# Minibinder variants against Streptomyces acetoacetate decarboxylase

The starting design is an 88-residue helical minibinder that rests its second and fourth helices against strands and loops of acetoacetate decarboxylase from Streptomyces. All structures and effects on binding described here are computed rather than measured.

Target sequence: MSDPTGGSDTSGDTRDPGDTGDGGGTEVPYPPAPWRSRGEMSLGLLPARHRRAVPPDLRPLGSAARLGIGLVRYREGTLSYDELMLGTLVRRGHRAGLLIERIWVSDPASMWGGRRIWRVPKEMAEFSWTDRSVTIHDGDGLLAGVTLRPGRVRIPAVPLMAPGFGGSADERLFIPGRLVGTVRRQAMEITAWSDRLPSLKRPRTRIAVVVHPFRMTVPGPVHC

Starting design: MDEEIVKELVKLAEKLFEGPLDKQIKIMFELYMMISKKGIKHEEVQEAYKIVMKKGKKLYKKEKNEDKKELIEFGMDIVEFVIDSVEP

A model of the two together, with the target as the first chain:
Amino acid sequence: MSDPTGGSDTSGDTRDPGDTGDGGGTEVPYPPAPWRSRGEMSLGLLPARHRRAVPPDLRPLGSAARLGIGLVRYREGTLSYDELMLGTLVRRGHRAGLLIERIWVSDPASMWGGRRIWRVPKEMAEFSWTDRSVTIHDGDGLLAGVTLRPGRVRIPAVPLMAPGFGGSADERLFIPGRLVGTVRRQAMEITAWSDRLPSLKRPRTRIAVVVHPFRMTVPGPVHC
Amino acid sequence: MDEEIVKELVKLAEKLFEGPLDKQIKIMFELYMMISKKGIKHEEVQEAYKIVMKKGKKLYKKEKNEDKKELIEFGMDIVEFVIDSVEP
């Protein structure tokens, strides 16, 4: 059950493990897929100032001038940690999902598991949550700040797909995440945004939801 | 311009104003998939947008229930978002 036996594409084929010793830290053990969790998730689509570059094996879903943002608090399950992800909604044939372009997590096992199992570019960050706001710092300082304003209407026990893409244009992976949870509309306001991140037309969006509580399963990847 | 495609887009998008939230999310995704298919032209999406937004604005102004107003508003936000995603 533990070891994925994915086809010819193995994690780390394009990387020298020794090269990550100084900059990437020492790899730690991580749980095998599937990862199962409960927590809270905020998802939104921000207006990017510039069109997103999309790899040649993918097509943007709608405009390439949208930046997907995910903020997740995994409270319990396979691992418990916080996560920020940024990406572009894309399609490949009949599959659609978020191309995960940048992703930060607060747990080293999550970082290494994400890198190895789904080949998503997880980096470490620290998350400081208050009631409805978060600030996120990495080794270079303040990365992002977000304030969340949930709406009034809620729908419990909604099944949702949370599909993503990892890997590279030559070795694309599909991540068929799925969840069930209570959905509310919300607004997101960006209170801080590093110039290392894609520029935004406006520091806010109303195309956003929160799923709280959720139960989520992230299976092993599907090779495209 | 294919007026049958415009009618299909309008029929799907108008459902955004009824809710509930989970249907609105599903419909947003269906609209994205429909518009992403080859053969649907920018002009058809623009025409559908005009029709749907005119209806949405009327429904919003008339609605007294705060929860239903929130759903109509979100529906209009989705329509604006979807159309803003289409390149000429």

Binder helix 2 makes mostly nonpolar contacts, with target residues including Leu61, Val158, Val183 and Val209. Helix 4 presents acidic side chains to the target's Arg66, Arg152, Arg185 and Arg206, with hydrophobic residues in between. Each design is compared with the working design, the best so far, which is initially the starting sequence.

## L71V

With L71V, the design ranks far worse. Leu71 on binder helix 4 lies against target Val153, and the variant cannot be placed reliably on the target. Valine is shorter and less suited to helices, so it may both fall short of its partner and unsettle helix 4.

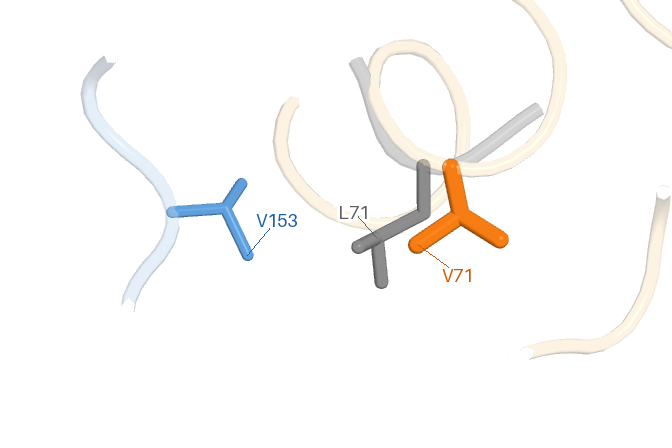
L71V beside target Val153, with the old side chain in gray, the new one in orange and the target in blue. Dashes in these pictures mark polar contacts in a single prediction; the text goes by what most predictions agree on, which may be fewer bonds.

## I78T

Predicted affinity falls sharply with I78T. Binder Ile78, in helix 4, only grazes target Ile207, yet the threonine variant has no dependable binding pose. So light a contact hardly explains the loss; isoleucine may also support the binder's own fold.

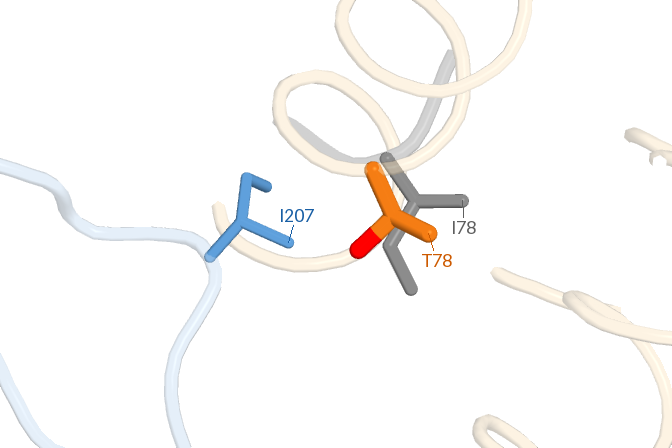
I78T near target Ile207, with the variant laid onto the earlier design's pose.

## E87D

E87D leaves the ranking essentially unchanged. In the binder's C-terminal loop, either acid forms a salt bridge with target Arg51. Keeping the charge appears sufficient here, although binder Ser85 loses its contact with target Gly62. Glu87 stays.

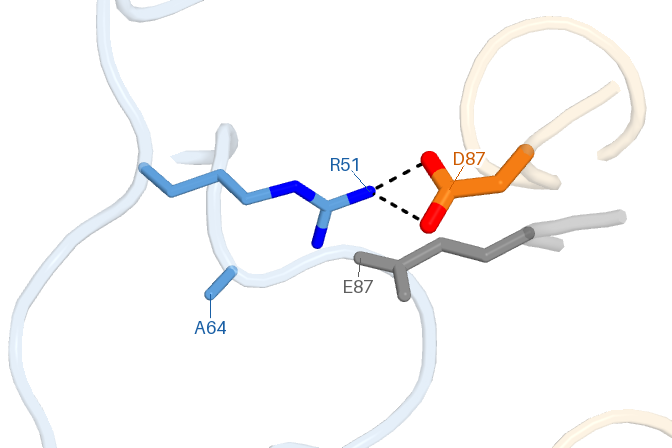
E87D with target Arg51 and Ala64.

## F74Q

The modelled interface deteriorates severely with F74Q. Phe74 on binder helix 4 lies against target Arg185 and Ile207, whereas the glutamine variant finds no convincing placement. The ring probably supplies a broad nonpolar surface that a flexible amide cannot replace.

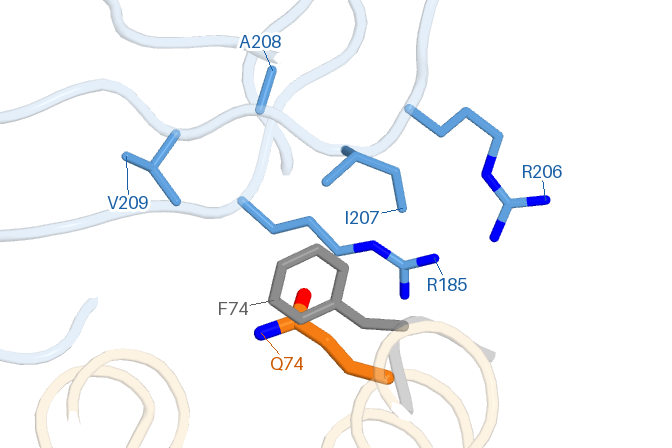
F74Q among target Arg185, Arg206, Ile207, Ala208 and Val209.

## F81E

F81E ranks far better and becomes the working design. Phe81 on binder helix 4 contacts target Leu45, Arg66 and Ile207. Glutamate keeps these neighbours and adds a salt bridge to Arg66, suggesting that its methylene groups provide enough packing while its charge complements the arginine.

Helix 2 also gains contacts: binder Tyr32 and Met33 reach target Leu45 and His94, respectively, and binder Ser36 hydrogen-bonds to target Arg91. Binder Ser85 loses its packing against target Ser63.

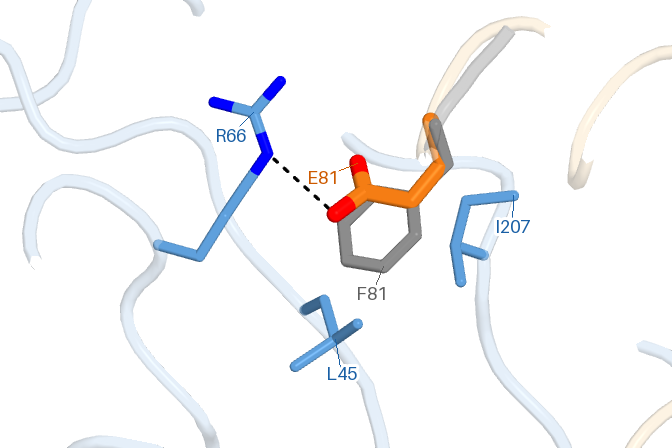
F81E with target Leu45, Arg66 and Ile207.

## Y49R

Predicted affinity holds level with Y49R, which is not carried forward. Neither tyrosine nor arginine at this site on binder helix 3 makes lasting contact with the target, consistent with the lack of effect.

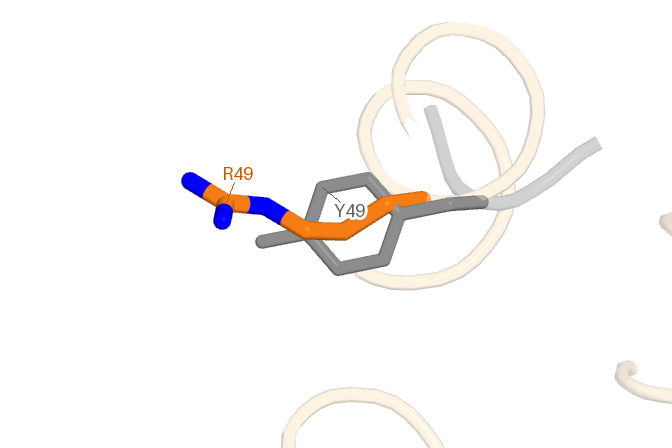
Y49R, with no target residue near enough to be drawn.

## I83A

I83A is predicted to stabilize the complex and joins the working design. Position 83 lies in binder helix 4, but neither side chain steadily engages the target, so contacts do not explain the gain. An effect on how the helix settles within the binder is possible.

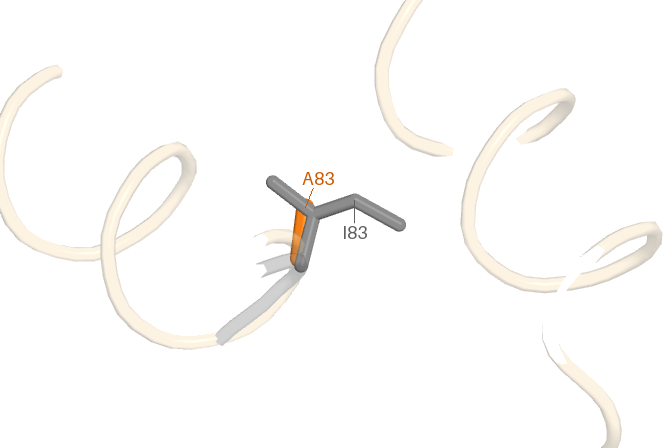
I83A, with no target residue within drawing range.

## D22Y

The D22Y design ranks worse. Asp22 on binder helix 2 touches target Val158, and so does tyrosine. The larger ring gains no new partner, and the mutation may sacrifice the stabilizing effect of a negative charge near the start of a helix.

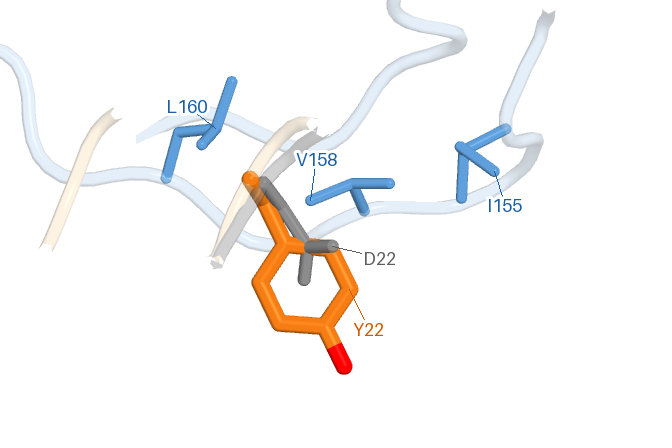
D22Y with target Ile155, Val158 and Leu160.

## M33R

M33R makes no clear difference to the ranking, and methionine is retained. Met33 on binder helix 2 nestles against target Leu61, Arg91 and His94, while arginine only brushes Leu61. This packing therefore seems dispensable.

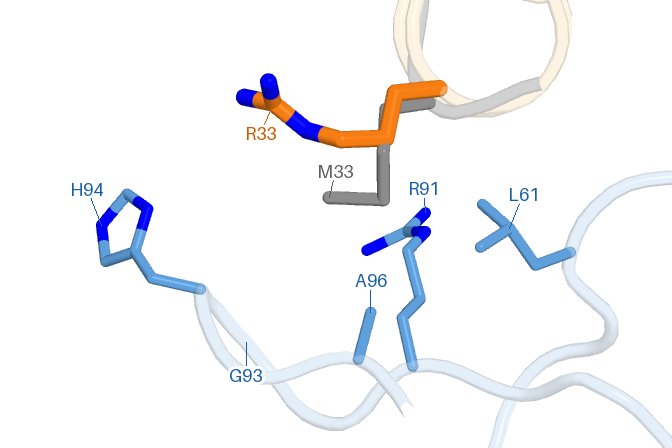
M33R amid target Leu61, Arg91, Gly93, His94 and Ala96.

## D84G

Predicted affinity rises with D84G, making the working design F81E+I83A+D84G. Asp84 on binder helix 4 forms a salt bridge with target Arg66; glycine only skims that residue and Ala64. Binder Glu87 exchanges its salt bridge to target Arg51 for packing against Ser63, and binder Met28 loses contact with target Leu45.

With binder Glu81 already pairing with the target's Arg66, a second acid may be redundant. Glycine could instead let the end of the helix settle against the target loop.

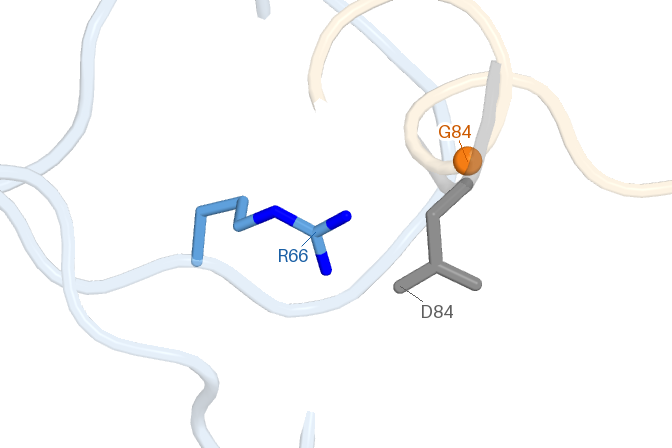
D84G beside target Arg66.

## P20L

The P20L design ranks about the same and is set aside. From the binder loop before helix 2, proline and leucine both contact target Ile155. Either nonpolar side chain apparently serves.

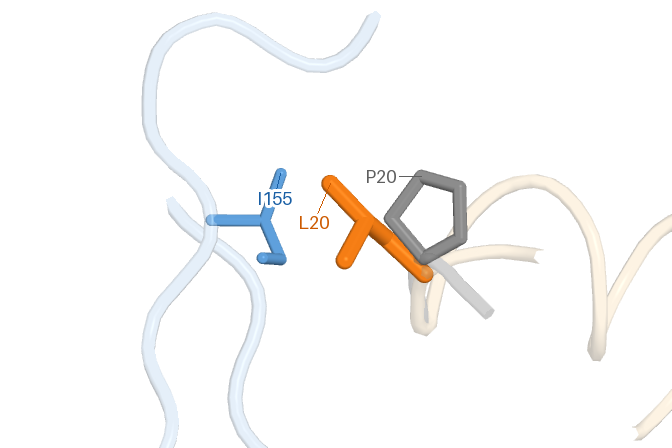
P20L beside target Ile155.

## V86A

V86A is predicted to destabilize the complex. Val86 in the binder's terminal loop lightly touches target Ser63, while alanine has no persistent partner. Backbone hydrogen bonds from binder Ser85 to target Ala64 and from binder Glu87 to target Ser63 disappear. Valine may help position the tail, and gains elsewhere, including a salt bridge from binder Glu66 to target Arg152, do not appear to compensate.

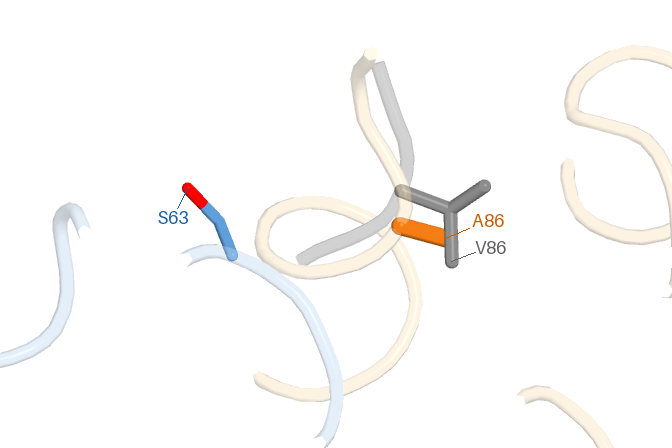
V86A beside target Ser63.

## E81Q

With E81Q, the modelled interface deteriorates greatly. Glutamine on binder helix 4 still contacts target Leu45, Arg66 and Ile207, but a backbone hydrogen bond replaces the salt bridge to Arg66. Other contacts shift too, including loss of the bond between binder Ser85 and target Ala64. Since glutamine nearly matches glutamate in shape, and neutral phenylalanine also ranks far below glutamate, charge is the likely deciding feature.

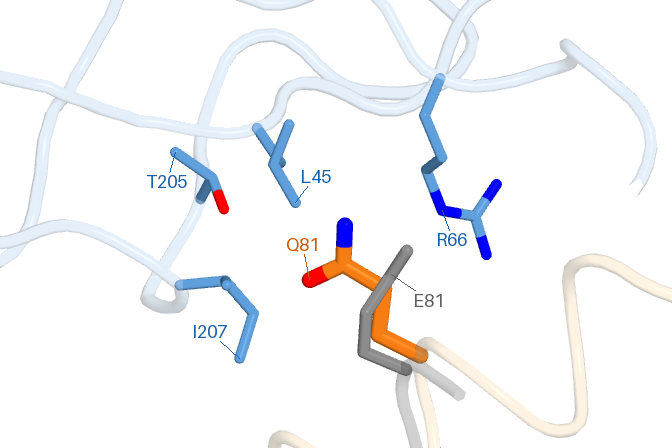
E81Q with target Leu45, Arg66, Thr205 and Ile207.

## E87L

Predicted affinity falls with E87L. In the working design, binder Glu87 lies against target Ser63 and Ala64 and makes a backbone hydrogen bond to Ser63. Leucine maintains none of this, and binder Ser85 also loses its backbone bond to that serine. A hydrophobic residue may favor a tail position less suited to the target loop.

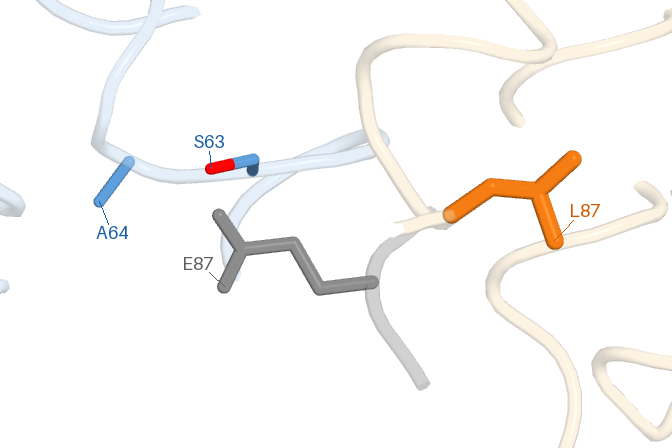
E87L with target Ser63 and Ala64.

## K37R

K37R has little effect on predicted affinity, so lysine stays. Lys37 on binder helix 2 contacts target Arg91 and hydrogen-bonds to His94. Arginine preserves both interactions and adds a hydrogen bond to the backbone of target Gly93, but brings its positive charge close to Arg91. The two effects may cancel.

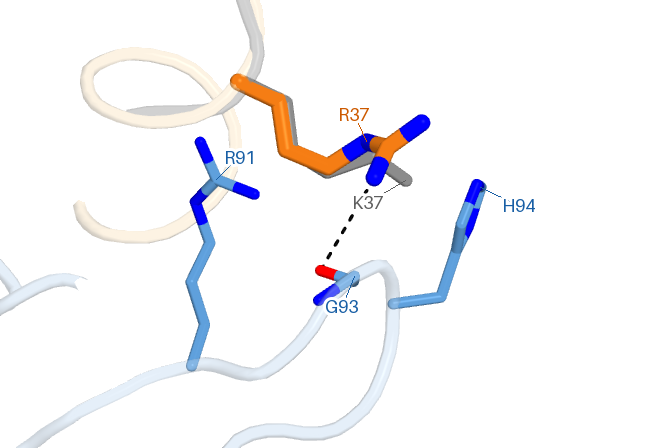
K37R with target Arg91, Gly93 and His94.

## D22S

The modelled interface deteriorates with D22S. Serine on binder helix 2 keeps the contact with target Val158. Elsewhere, binder Tyr32 gains a contact while Lys37, Glu70 and Glu87 lose some packing. Both a small and a large neutral replacement rank below aspartate, which hints that its charge matters, although it forms no salt bridge with the target.

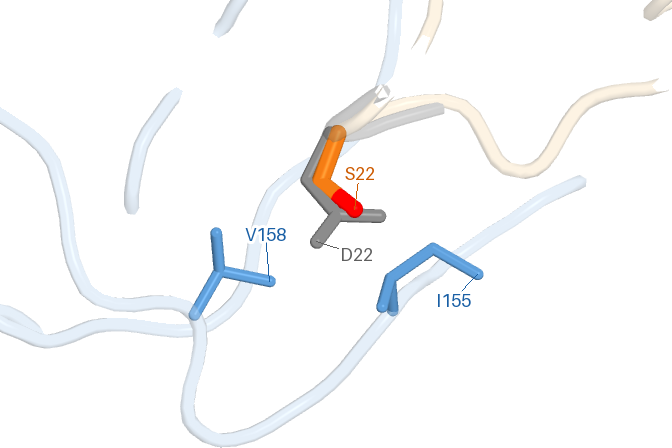
D22S with target Ile155 and Val158.

## V86W

V86W ranks far worse. In the binder's tail, valine's faint contact with target Ser63 gives way to a faint tryptophan contact with Gly62. Binder Tyr32 and Ser85 gain contacts, but Met33 and Lys37 lose their packing against target His94, and binder Leu71 parts from target Val153. The bulky ring may shift the whole binder; together with V86A, this suggests that an intermediate size fits best.

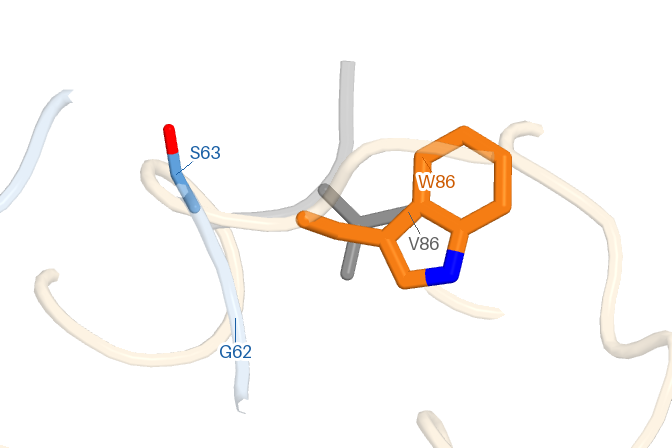
V86W with target Gly62 and Ser63.

## F81E+I83A+D84G

The best design overall is F81E+I83A+D84G. It ranks far better than the starting design, and its interface is predicted with confidence.

Final sequence: MDEEIVKELVKLAEKLFEGPLDKQIKIMFELYMMISKKGIKHEEVQEAYKIVMKKGKKLYKKEKNEDKKELIEFGMDIVEEVAGSVEP

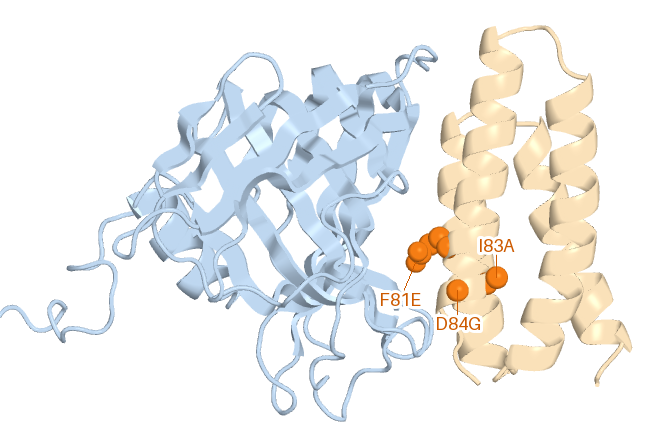
The whole final complex, with the target in pale blue, the binder in pale orange and the F81E+I83A+D84G sites as orange spheres.

## What the predictions favor for this target

The predictions favor an acidic helix 4 facing the target's arginines. The clearest preference is for binder Glu81, opposite target Arg66. Binder Asp67, Glu73 and Asp77 form further salt bridges across target Arg152, Arg185 and Arg206, though no mutation tests them. More acid is not always better: with Glu81 present, glycine outranks aspartate at binder position 84.

Between the charges, the binder's hydrophobic Leu71, Phe74 and Ile78 are strongly preferred to the smaller or more polar replacements tried. Ala83 is favored without steady target contact. In the tail, a medium-sized Val86 and an acidic Glu87 appear to support backbone hydrogen bonds to target Ser63 and Ala64. Helix 2 does best with Asp22, while binder positions 20, 33, 37 and 49 tolerate the mutations tried.

For predicted affinity, the changes to avoid in the binder are removing the charge at 22, 81 or 87, trimming the hydrophobic surface at 71, 74 or 78, and making residue 86 much smaller or larger.